The target is a TerB family tellurite resistance protein from Pectobacteriaceae.

Target sequence: MSDANLKYAALVGLLSSLDDNVVTDEEYELIKNRNINNDVEQEDIIELIVIPWFKEYSFDAKGKVMQSLELAINNSNLDDVFNQVDFVFNCEVLDKKNFLVRIKSALDKYI

Starting nanobody (VHH), numbered sequentially along the chain: EVQLVESGGGLVQPGGSLRLSCAASGFTFSIYPMSWVRQAPGKGLEWIGRIRGSGDTKYNPSLKSLVTISRDNSKNTLYLQMNSLRAEDTATYYCARRTVSDPVFSIIWGQGTTVTVSS

Modelled complex:
């Protein structure tokens, strides 16, 4: 386990809402036909899966996620973060930084 | 409160078979994917595989021919069938599920059950 894993643990936890070992059958059915690299469909995935997970977090937990997310957005190498999640998608997230920026924008209205 | 209890471990001869069980309580077992992991003495954790509520499975490619994961949602029980056991399969075996209440990726683990493969 790298030092990057420790810094980004809360973000990895939130992104794990999309992990193949975590996503329920019901959640998978909501997103299985969406392309994570399509802008509109990426926003749908965030709203359908990631946001409901975040809303269940305590105030302190939400704070840890937002701090972890800020650190990651300012990091030049996001592979250390994304490689910790076995994403349910059939493809890689191509623009990792933009994905995190969109997540942050969506999360801001629930803090 | 969420609880996972593994059982079925013990001493087995090389070439033997063993079925491990994991009794789950405190959550809606049938909707969550469940995983098996193991830890050999002095080694790190090794992922074995996961099974969805529907029964769909995915395995560690290096173990795929040796193990079968199943579940009985009516009994809240997860199973691991192991065949053609070898000395290197000696380990403590854990069932696991991710908790939704912790922003740090937390896995709910059982206490583990120990399998010893020896003559």
């Amino acid at each position: 386990m790298s030092d990057a894993n420790l810094k980004y643990a809360a973000l990895v936890g939130l992104l794990s809402s999309l992990d193949d070992n975590v996503v329920t059958d019901e959640e998978y059915e909501l997103i299985k036909n969406r392309n994570i690299n399509n802008d509109v469909e990426q926003e749908d995935i965030i709203e359908l899966i990631v946001i409901p997970w975040f809303k269940e977090y305590s105030f302190d937990a939400k704070g840890k996620v937002m701090q972890s997310l800020e650190l990651a957005i300012n990091n030049s190498n996001l592979d250390d973060v994304f490689n910790q999640v076995d994403f349910v998608f059939n493809c890689e997230v191509l623009d990792k930084k933009n994905f995190l920026v969109r997540i942050k924008s969506a999360l801001d209205k629930y803090i | 409160e969420v609880q996972l209890v593994e059982s079925g471990g013990g001493l087995v001869q090389p070439g033997g078979s063993l079925r491990l069980s994991c009794a789950a309580s405190g959550f809606t077992f049938s909707i969550y994917p469940m995983s098996w992991v193991r830890q050999a003495p002095g080694k790190g954790l090794e992922w074995i595989g996961r099974i969805r509520g529907s029964g769909d499975t995915k395995y560690n490619p290096s173990l795929k021919s040796l193990v079968t994961i199943s579940r009985d949602n009516s009994k809240n029980t997860l199973y691991l069938q192991m065949n053609s056991l070898r000395a290197e399969d000696t380990a403590t075996y854990y069932c696991a599920r991710r908790t939704v209440s912790d922003p740090v990726f937390s896995i709910i683990w059982g206490q583990g059950t120990t399998v010893t493969v020896s003559s």

All structures and binding changes described here are computed predictions for each variant, and none is measured.

Round 1 makes Arg50His in CDR2 of the starting design, the first parent, and the modelled interaction gets far weaker. Arg50 forms a salt bridge with target Asp20, hydrogen-bonds to that residue's backbone and lies against target Asn21. With histidine, the nanobody has no reliable placement on the target. A shorter, mostly uncharged side chain probably cannot serve this acidic loop as arginine does.

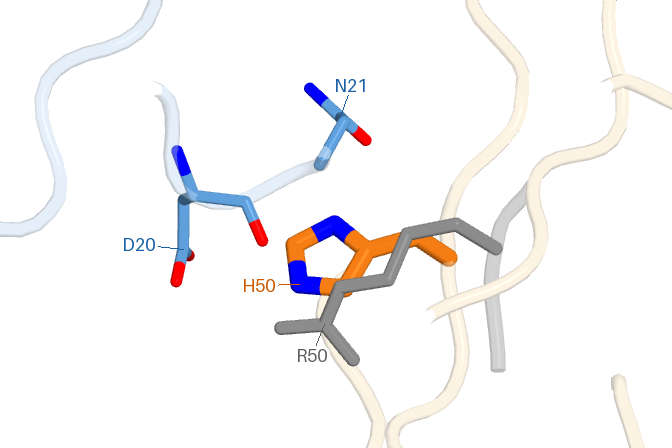
Arg50His beside target Asp20 and Asn21, with the old side chain in gray, the new one in orange and target residues in blue. Here and below, any dashes link polar atoms that lie close in one sampled model; the text goes by what most predictions agree on, which may be fewer bonds.

In round 2, the CDR1 mutation Pro33Glu is expected to reduce affinity sharply. The parent's proline rests along the target loop from Asn21 to Thr24, whereas the variant's binding geometry is uncertain. A plausible cause is that glutamate brings extra length and a negative charge into a close-fitting spot near target Asp20. Pro33 stays.

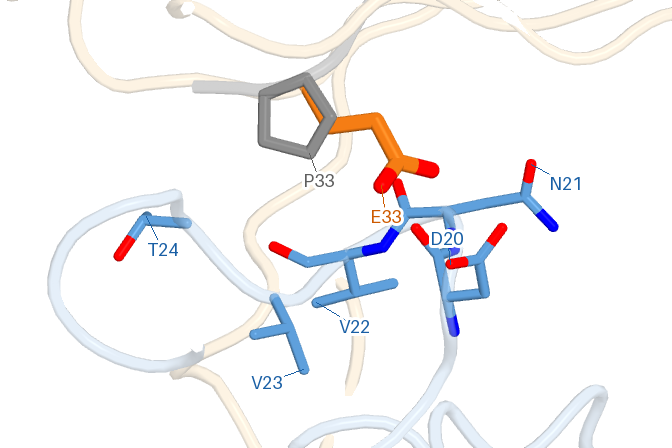
Pro33Glu laid onto the parent's pose, with the target loop from Asp20 to Thr24.

Round 3 tries Ser54Arg in CDR2, with little change in predicted affinity. Serine hydrogen-bonds to target Asp25 through both backbone and side chain. Arginine keeps the backbone bond and forms salt bridges with target Asp25 and Glu29, while binder Arg52 shifts its packing from Asp25 to target Tyr28. The new charge pairs may be too exposed to water to give a net gain, and the mutation is not kept.

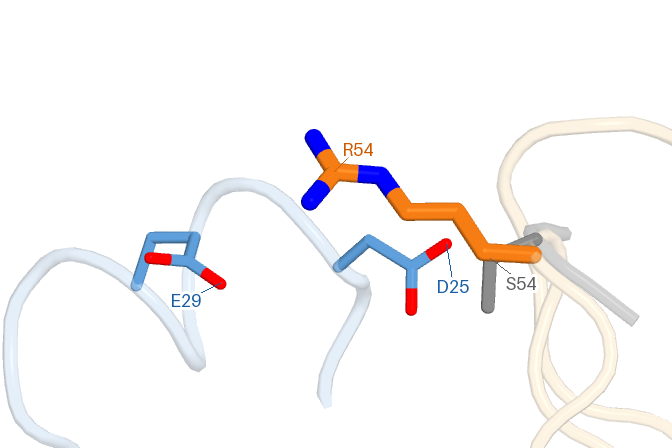
Ser54Arg with target Asp25 and Glu29.

Arg50Glu, in round 4, greatly weakens the modelled interaction. No dependable complex emerges, so there are no new contacts to read. The mutation replaces the positive partner of target Asp20 with a negative group, which would be expected to turn attraction into repulsion. The parent is unchanged.

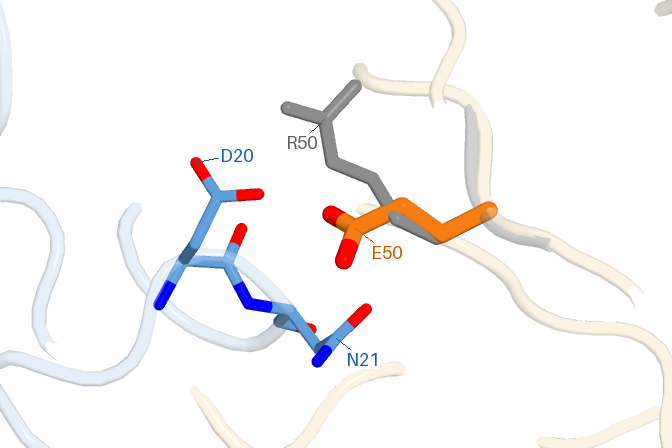
Arg50Glu superimposed on the parent's pose, next to target Asp20 and Asn21.

Round 5 tests Arg50Asn, which is expected to reduce affinity by a wide margin. Again the nanobody's position on the target is unresolved. Asparagine can donate hydrogen bonds, but it is short and neutral, so polarity alone seems unable to replace arginine's hold on the side chain and backbone of target Asp20. Arg50 is retained.

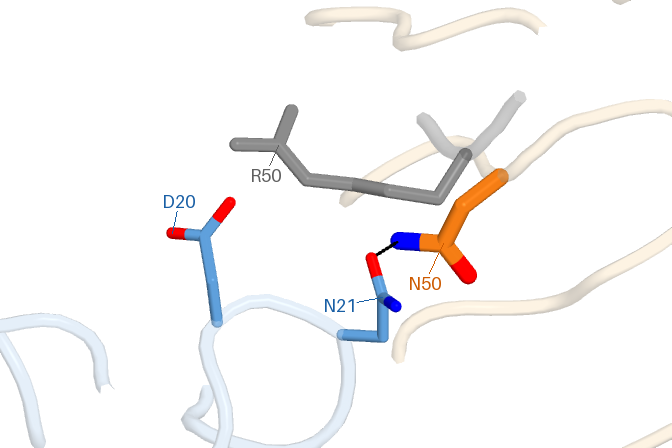
Arg50Asn near target Asp20 and Asn21.

Round 6 moves to CDR3 with Arg98Asn, and the modelled interaction holds about level. Arg98 hydrogen-bonds to the backbone of target Gly13 and contacts Gly13, Val22 and Trp53. Asparagine sits against target Asn21 instead. Elsewhere in the binder loop, Val100 reaches target Gly13, Asp102 hydrogen-bonds to target Ser58 and Pro103 meets target Lys64. These gains may offset the loss of arginine's contacts. The parent stands.

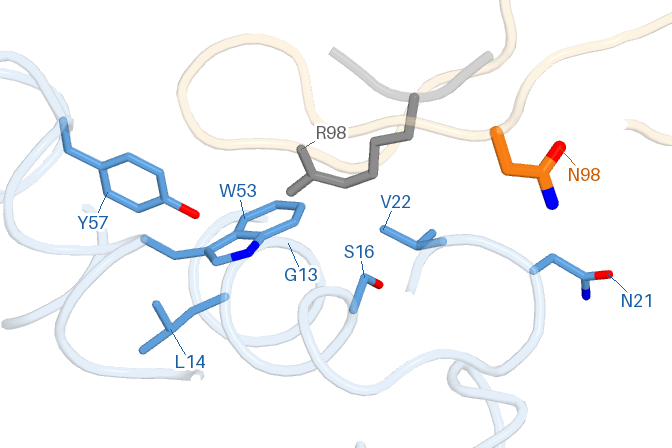
Arg98Asn among target residues including Gly13, Asn21, Val22 and Trp53.

With Phe105Ser in round 7, expected affinity is essentially unchanged. The CDR3 phenylalanine leans on target Ser16, while serine only grazes Gly13 and Ser16. Binder Asp102 picks up a contact with target Tyr57 and a hydrogen bond to the Ser58 backbone. Either the ring contributes little or these contacts compensate for it. The mutation is set aside.

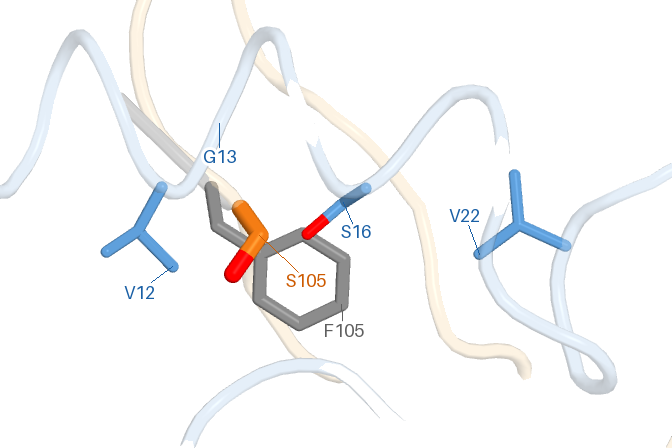
Phe105Ser with target Val12, Gly13, Ser16 and Val22.

Round 8 introduces Ser101Pro in CDR3, and the modelled interaction gets neither stronger nor weaker. Neither residue makes a lasting contact with the target. The loop appears to tolerate proline's restricted backbone here without profiting from it, and Ser101 remains.

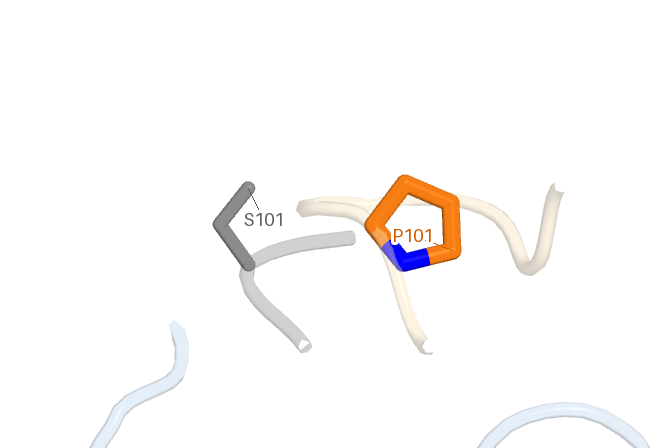
Ser101Pro, with no target residue near enough to be drawn.

Tyr32Asn, in round 9, leaves predicted affinity about where it was. The CDR1 tyrosine lies against target Thr24, which the smaller asparagine hardly reaches. Nothing is gained elsewhere, suggesting that this aromatic contact carries little of the interface. The parent keeps Tyr32.

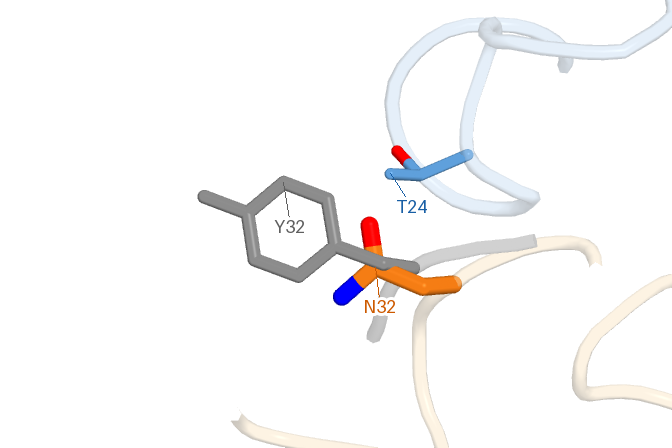
Tyr32Asn beside target Thr24.

Round 10 makes Pro103Leu in CDR3, and the modelled interaction gets weaker. Proline nestles against target Tyr57 and Ala61. Leucine gives up both and touches target Lys64, and binder Arg52 also loses its contact with target Asp25. Although leucine is hydrophobic, it may be too bulky to settle where proline sits. It is not carried forward.

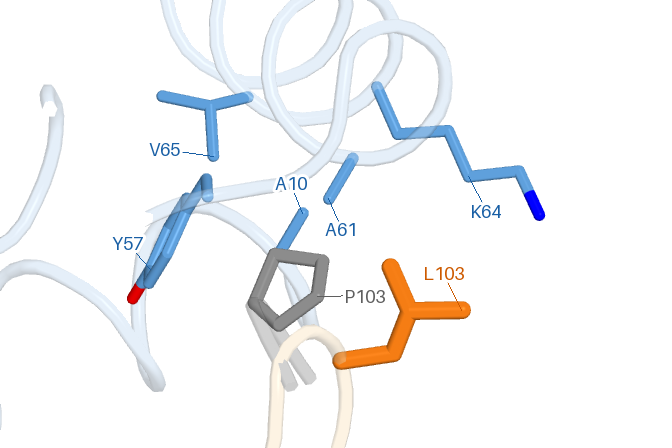
Pro103Leu with target Ala10, Tyr57, Ala61, Lys64 and Val65.

In round 11, Arg50Lys is expected to reduce affinity severely. Lysine preserves the positive charge, yet the variant gives no trustworthy arrangement of the two proteins. Taken with histidine, glutamate and asparagine, this points to a need for arginine itself. Its long reach and flat guanidinium group, with several hydrogen-bond donors, probably suit the target's Asp20 and Asn21 in a way that charge alone does not. Arg50 stays.

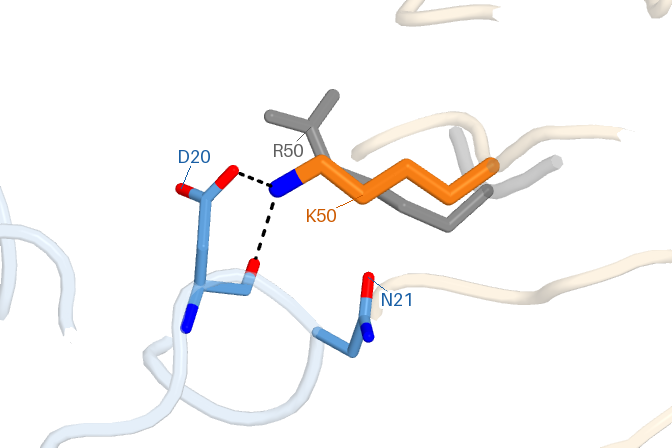
Arg50Lys alongside target Asp20 and Asn21.

Round 12 tries Arg52His in CDR2, which weakens the modelled interaction. Arg52 forms a salt bridge with target Asp20, hydrogen-bonds to the Val23 backbone and contacts Asp25. Histidine instead bonds to the Asp20 backbone and rests on target Tyr28. Binder Ile31 and Gly53 gain backbone hydrogen bonds with target Asp25, and binder Arg98 gains a bond to the backbone of target Gln84, while binder Ser54 loses its side-chain bond to Asp25. The added bonds apparently do not repay the loss of arginine's salt bridge and reach, and the mutation is dropped.

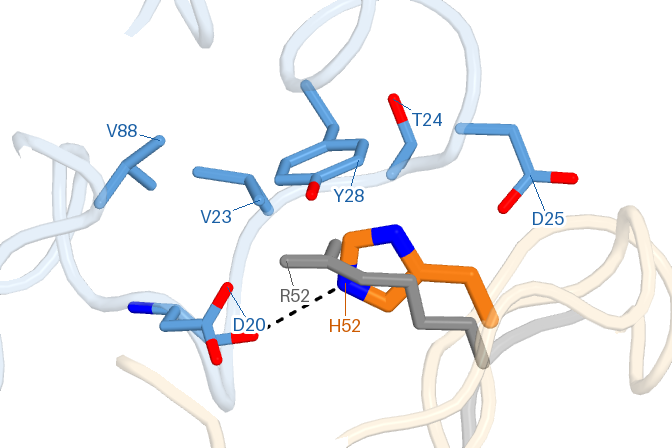
Arg52His among target residues including Asp20, Val23, Asp25 and Tyr28.

Pro103Ala, in round 13, is expected to enhance affinity. Alanine keeps the contact with target Tyr57 and exchanges Ala61 for Ala10, on another target helix. Binder Val100 now meets target Gly13, binder Asp102 hydrogen-bonds to the backbone of target Ser58, and binder Arg52 reaches target Tyr28. Given the leucine result, a reasonable inference is that a small side chain lets CDR3 seat more closely, perhaps helped by a freer backbone. This variant becomes the parent.

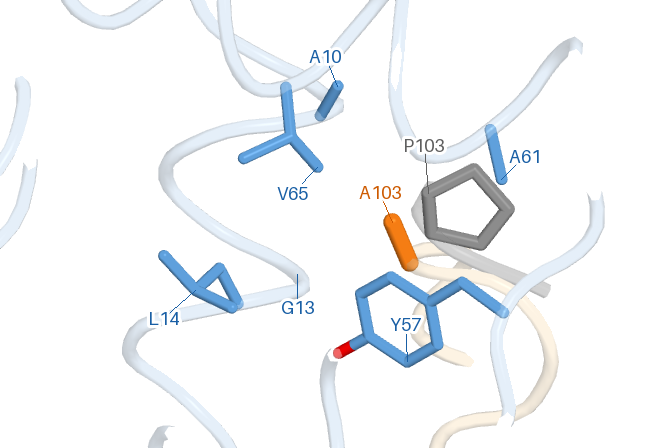
Pro103Ala with nearby target residues including Ala10, Gly13, Tyr57 and Ala61.

Round 14 adds Arg98Leu, and the modelled interaction gets stronger. In this parent Arg98 simply lies against target Asn21, without its earlier hydrogen bond to Gly13, and leucine makes the same contact. Binder Ile31 and Gly53 both gain backbone hydrogen bonds with target Asp25. Where the job is only packing, a compact nonpolar side chain may fit at less cost than a long charged one. The new parent carries Leu98 and Ala103.

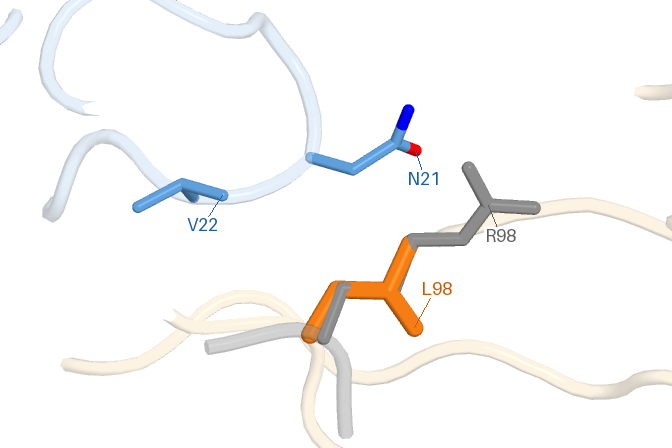
Arg98Leu next to target Asn21 and Val22.

Round 15 tests Asp102Phe in CDR3, and the modelled interaction becomes much weaker. In the parent, Asp102 hydrogen-bonds to both the backbone and side chain of target Ser58 and sits against Ser58 and Ala61. The variant cannot be placed on the target with confidence. Phenylalanine's side chain can make neither bond, and its ring may also crowd the site. Asp102 is retained.

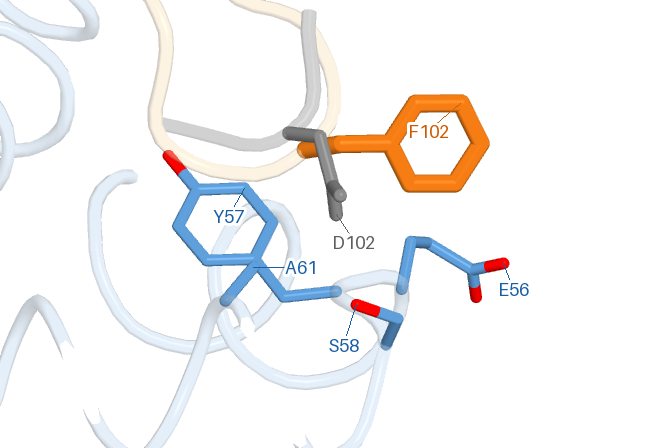
Asp102Phe with target Glu56, Tyr57, Ser58 and Ala61.

In round 16, Pro33Ala makes no clear difference to expected affinity. Proline contacts target Asn21, Val22 and Val23, whereas alanine only brushes Asn21 and Val23. The backbone bond between binder Ile31 and target Asp25 is also lost. The ring therefore seems dispensable, and the earlier glutamate result more likely reflects added charge or size. The parent keeps Pro33.

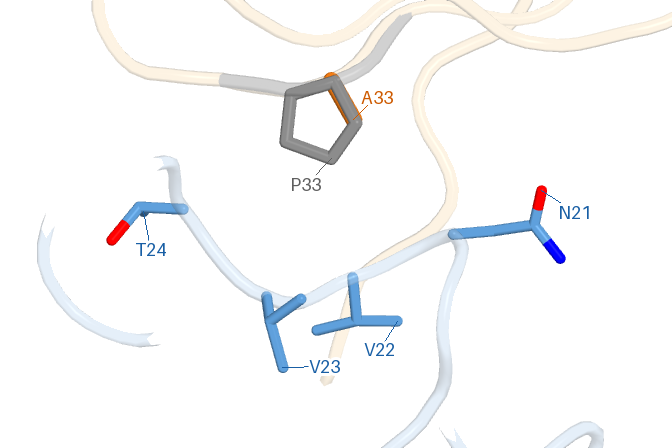
Pro33Ala along the target loop from Asn21 to Thr24.

Ser106Thr, a CDR3 mutation made in round 17, is expected to enhance affinity. Neither serine nor threonine touches the target consistently. Elsewhere, binder Arg50 regains a contact with target Asn21, and binder Ile31 loses its backbone bond with target Asp25. These contacts do not clearly explain the gain, though threonine's branched side chain might influence the loop's shape. Thr106 joins Leu98 and Ala103 in the parent.

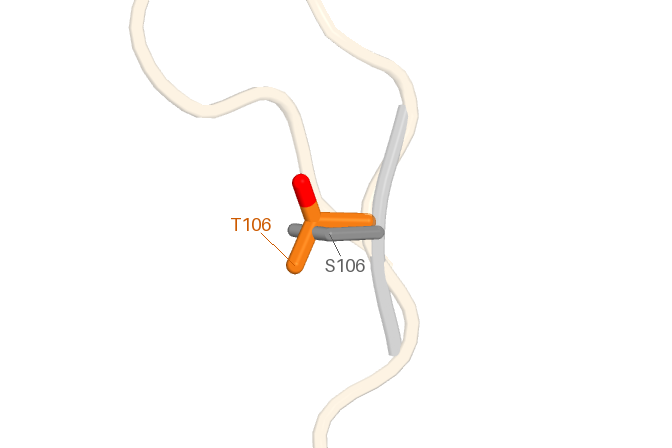
Ser106Thr, with no target residue within drawing range.

Round 18 tries Leu98Met, and the modelled interaction stays about as strong. Methionine rests on target Asn21 just as leucine does, with no other contacts changing. The two similarly sized nonpolar side chains appear interchangeable here, and Leu98 remains.

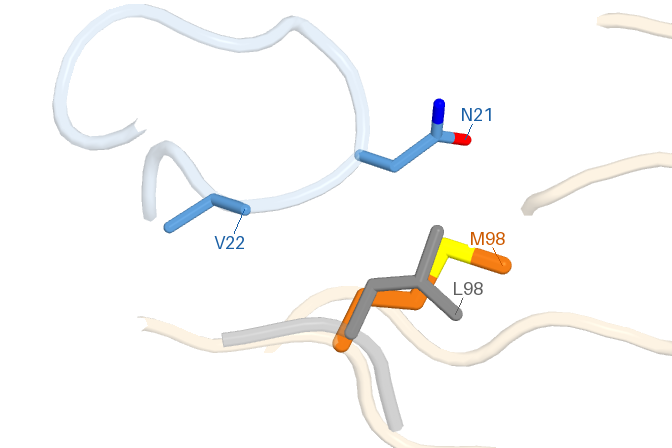
Leu98Met beside target Asn21 and Val22.

With Gly53Gln in CDR2, round 19 leaves predicted affinity much the same. Glutamine preserves glycine's backbone hydrogen bond to target Asp25, adds a bond to that residue's backbone and lies against it. In CDR1, Pro33 trades target Val23 for Thr24, and Tyr32 loses its contact with Thr24. The gains may be balanced by these shifts or by the cost of ordering a flexible side chain. The mutation is not kept.

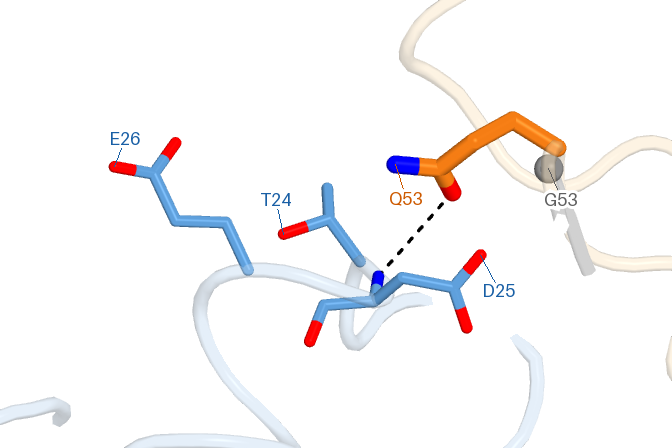
Gly53Gln with target Thr24, Asp25 and Glu26.

The best design of the series is the round 17 variant, which carries Arg98Leu, Pro103Ala and Ser106Thr. Its interface is predicted with confidence, and its modelled interaction is far stronger than that of the starting design.

Final sequence: EVQLVESGGGLVQPGGSLRLSCAASGFTFSIYPMSWVRQAPGKGLEWIGRIRGSGDTKYNPSLKSLVTISRDNSKNTLYLQMNSLRAEDTATYYCARLTVSDAVFTIIWGQGTTVTVSS

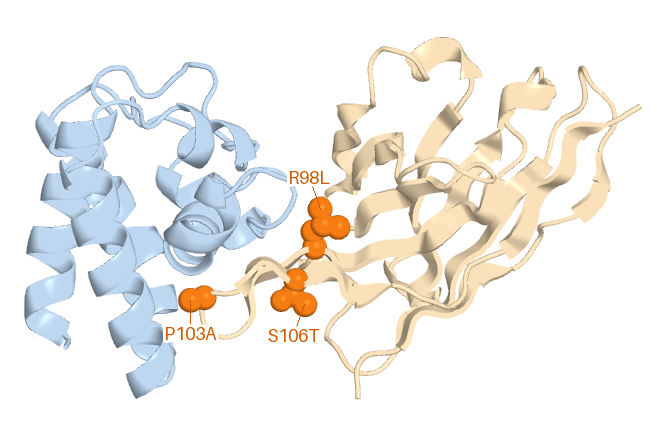
The whole final complex, with the target in pale blue, the binder in pale orange and the side chains of Leu98, Ala103 and Thr106 as orange spheres.

Against this target, the predictions favor a positively charged CDR2 gathered around target Asp20. Binder position 50 is the strictest of those tested: it calls for arginine, and histidine, glutamate, asparagine and even lysine are all expected to reduce affinity greatly. Arginine is also preferred to histidine at position 52, where it links target Asp20, Val23 and Tyr28. Binder Lys58 pairs with target Asp20 and Asp86, although it is never varied. Binder positions 53 and 54 hold target Asp25 through their backbones, and longer side chains there add contacts without a predicted benefit.

In CDR3, the predictions favor a small residue at position 103, with alanine fitting against target Ala10 and Tyr57, and a medium-sized nonpolar one at 98, either leucine or methionine, against target Asn21. They favor keeping aspartate at 102 to hydrogen-bond with target Ser58, and threonine over serine at 106, probably for an indirect reason. Binder Val100, also never varied, covers target Gly13, Ser16 and Trp53.

The binder's aromatic rings at 32 and 105 appear replaceable, position 101 accepts proline, and position 33 takes either proline or alanine. The changes to avoid, by these predictions, are replacing Arg50 or Arg52, putting glutamate at 33 beside the target's acidic loop, and introducing bulky hydrophobic side chains at 102 or 103.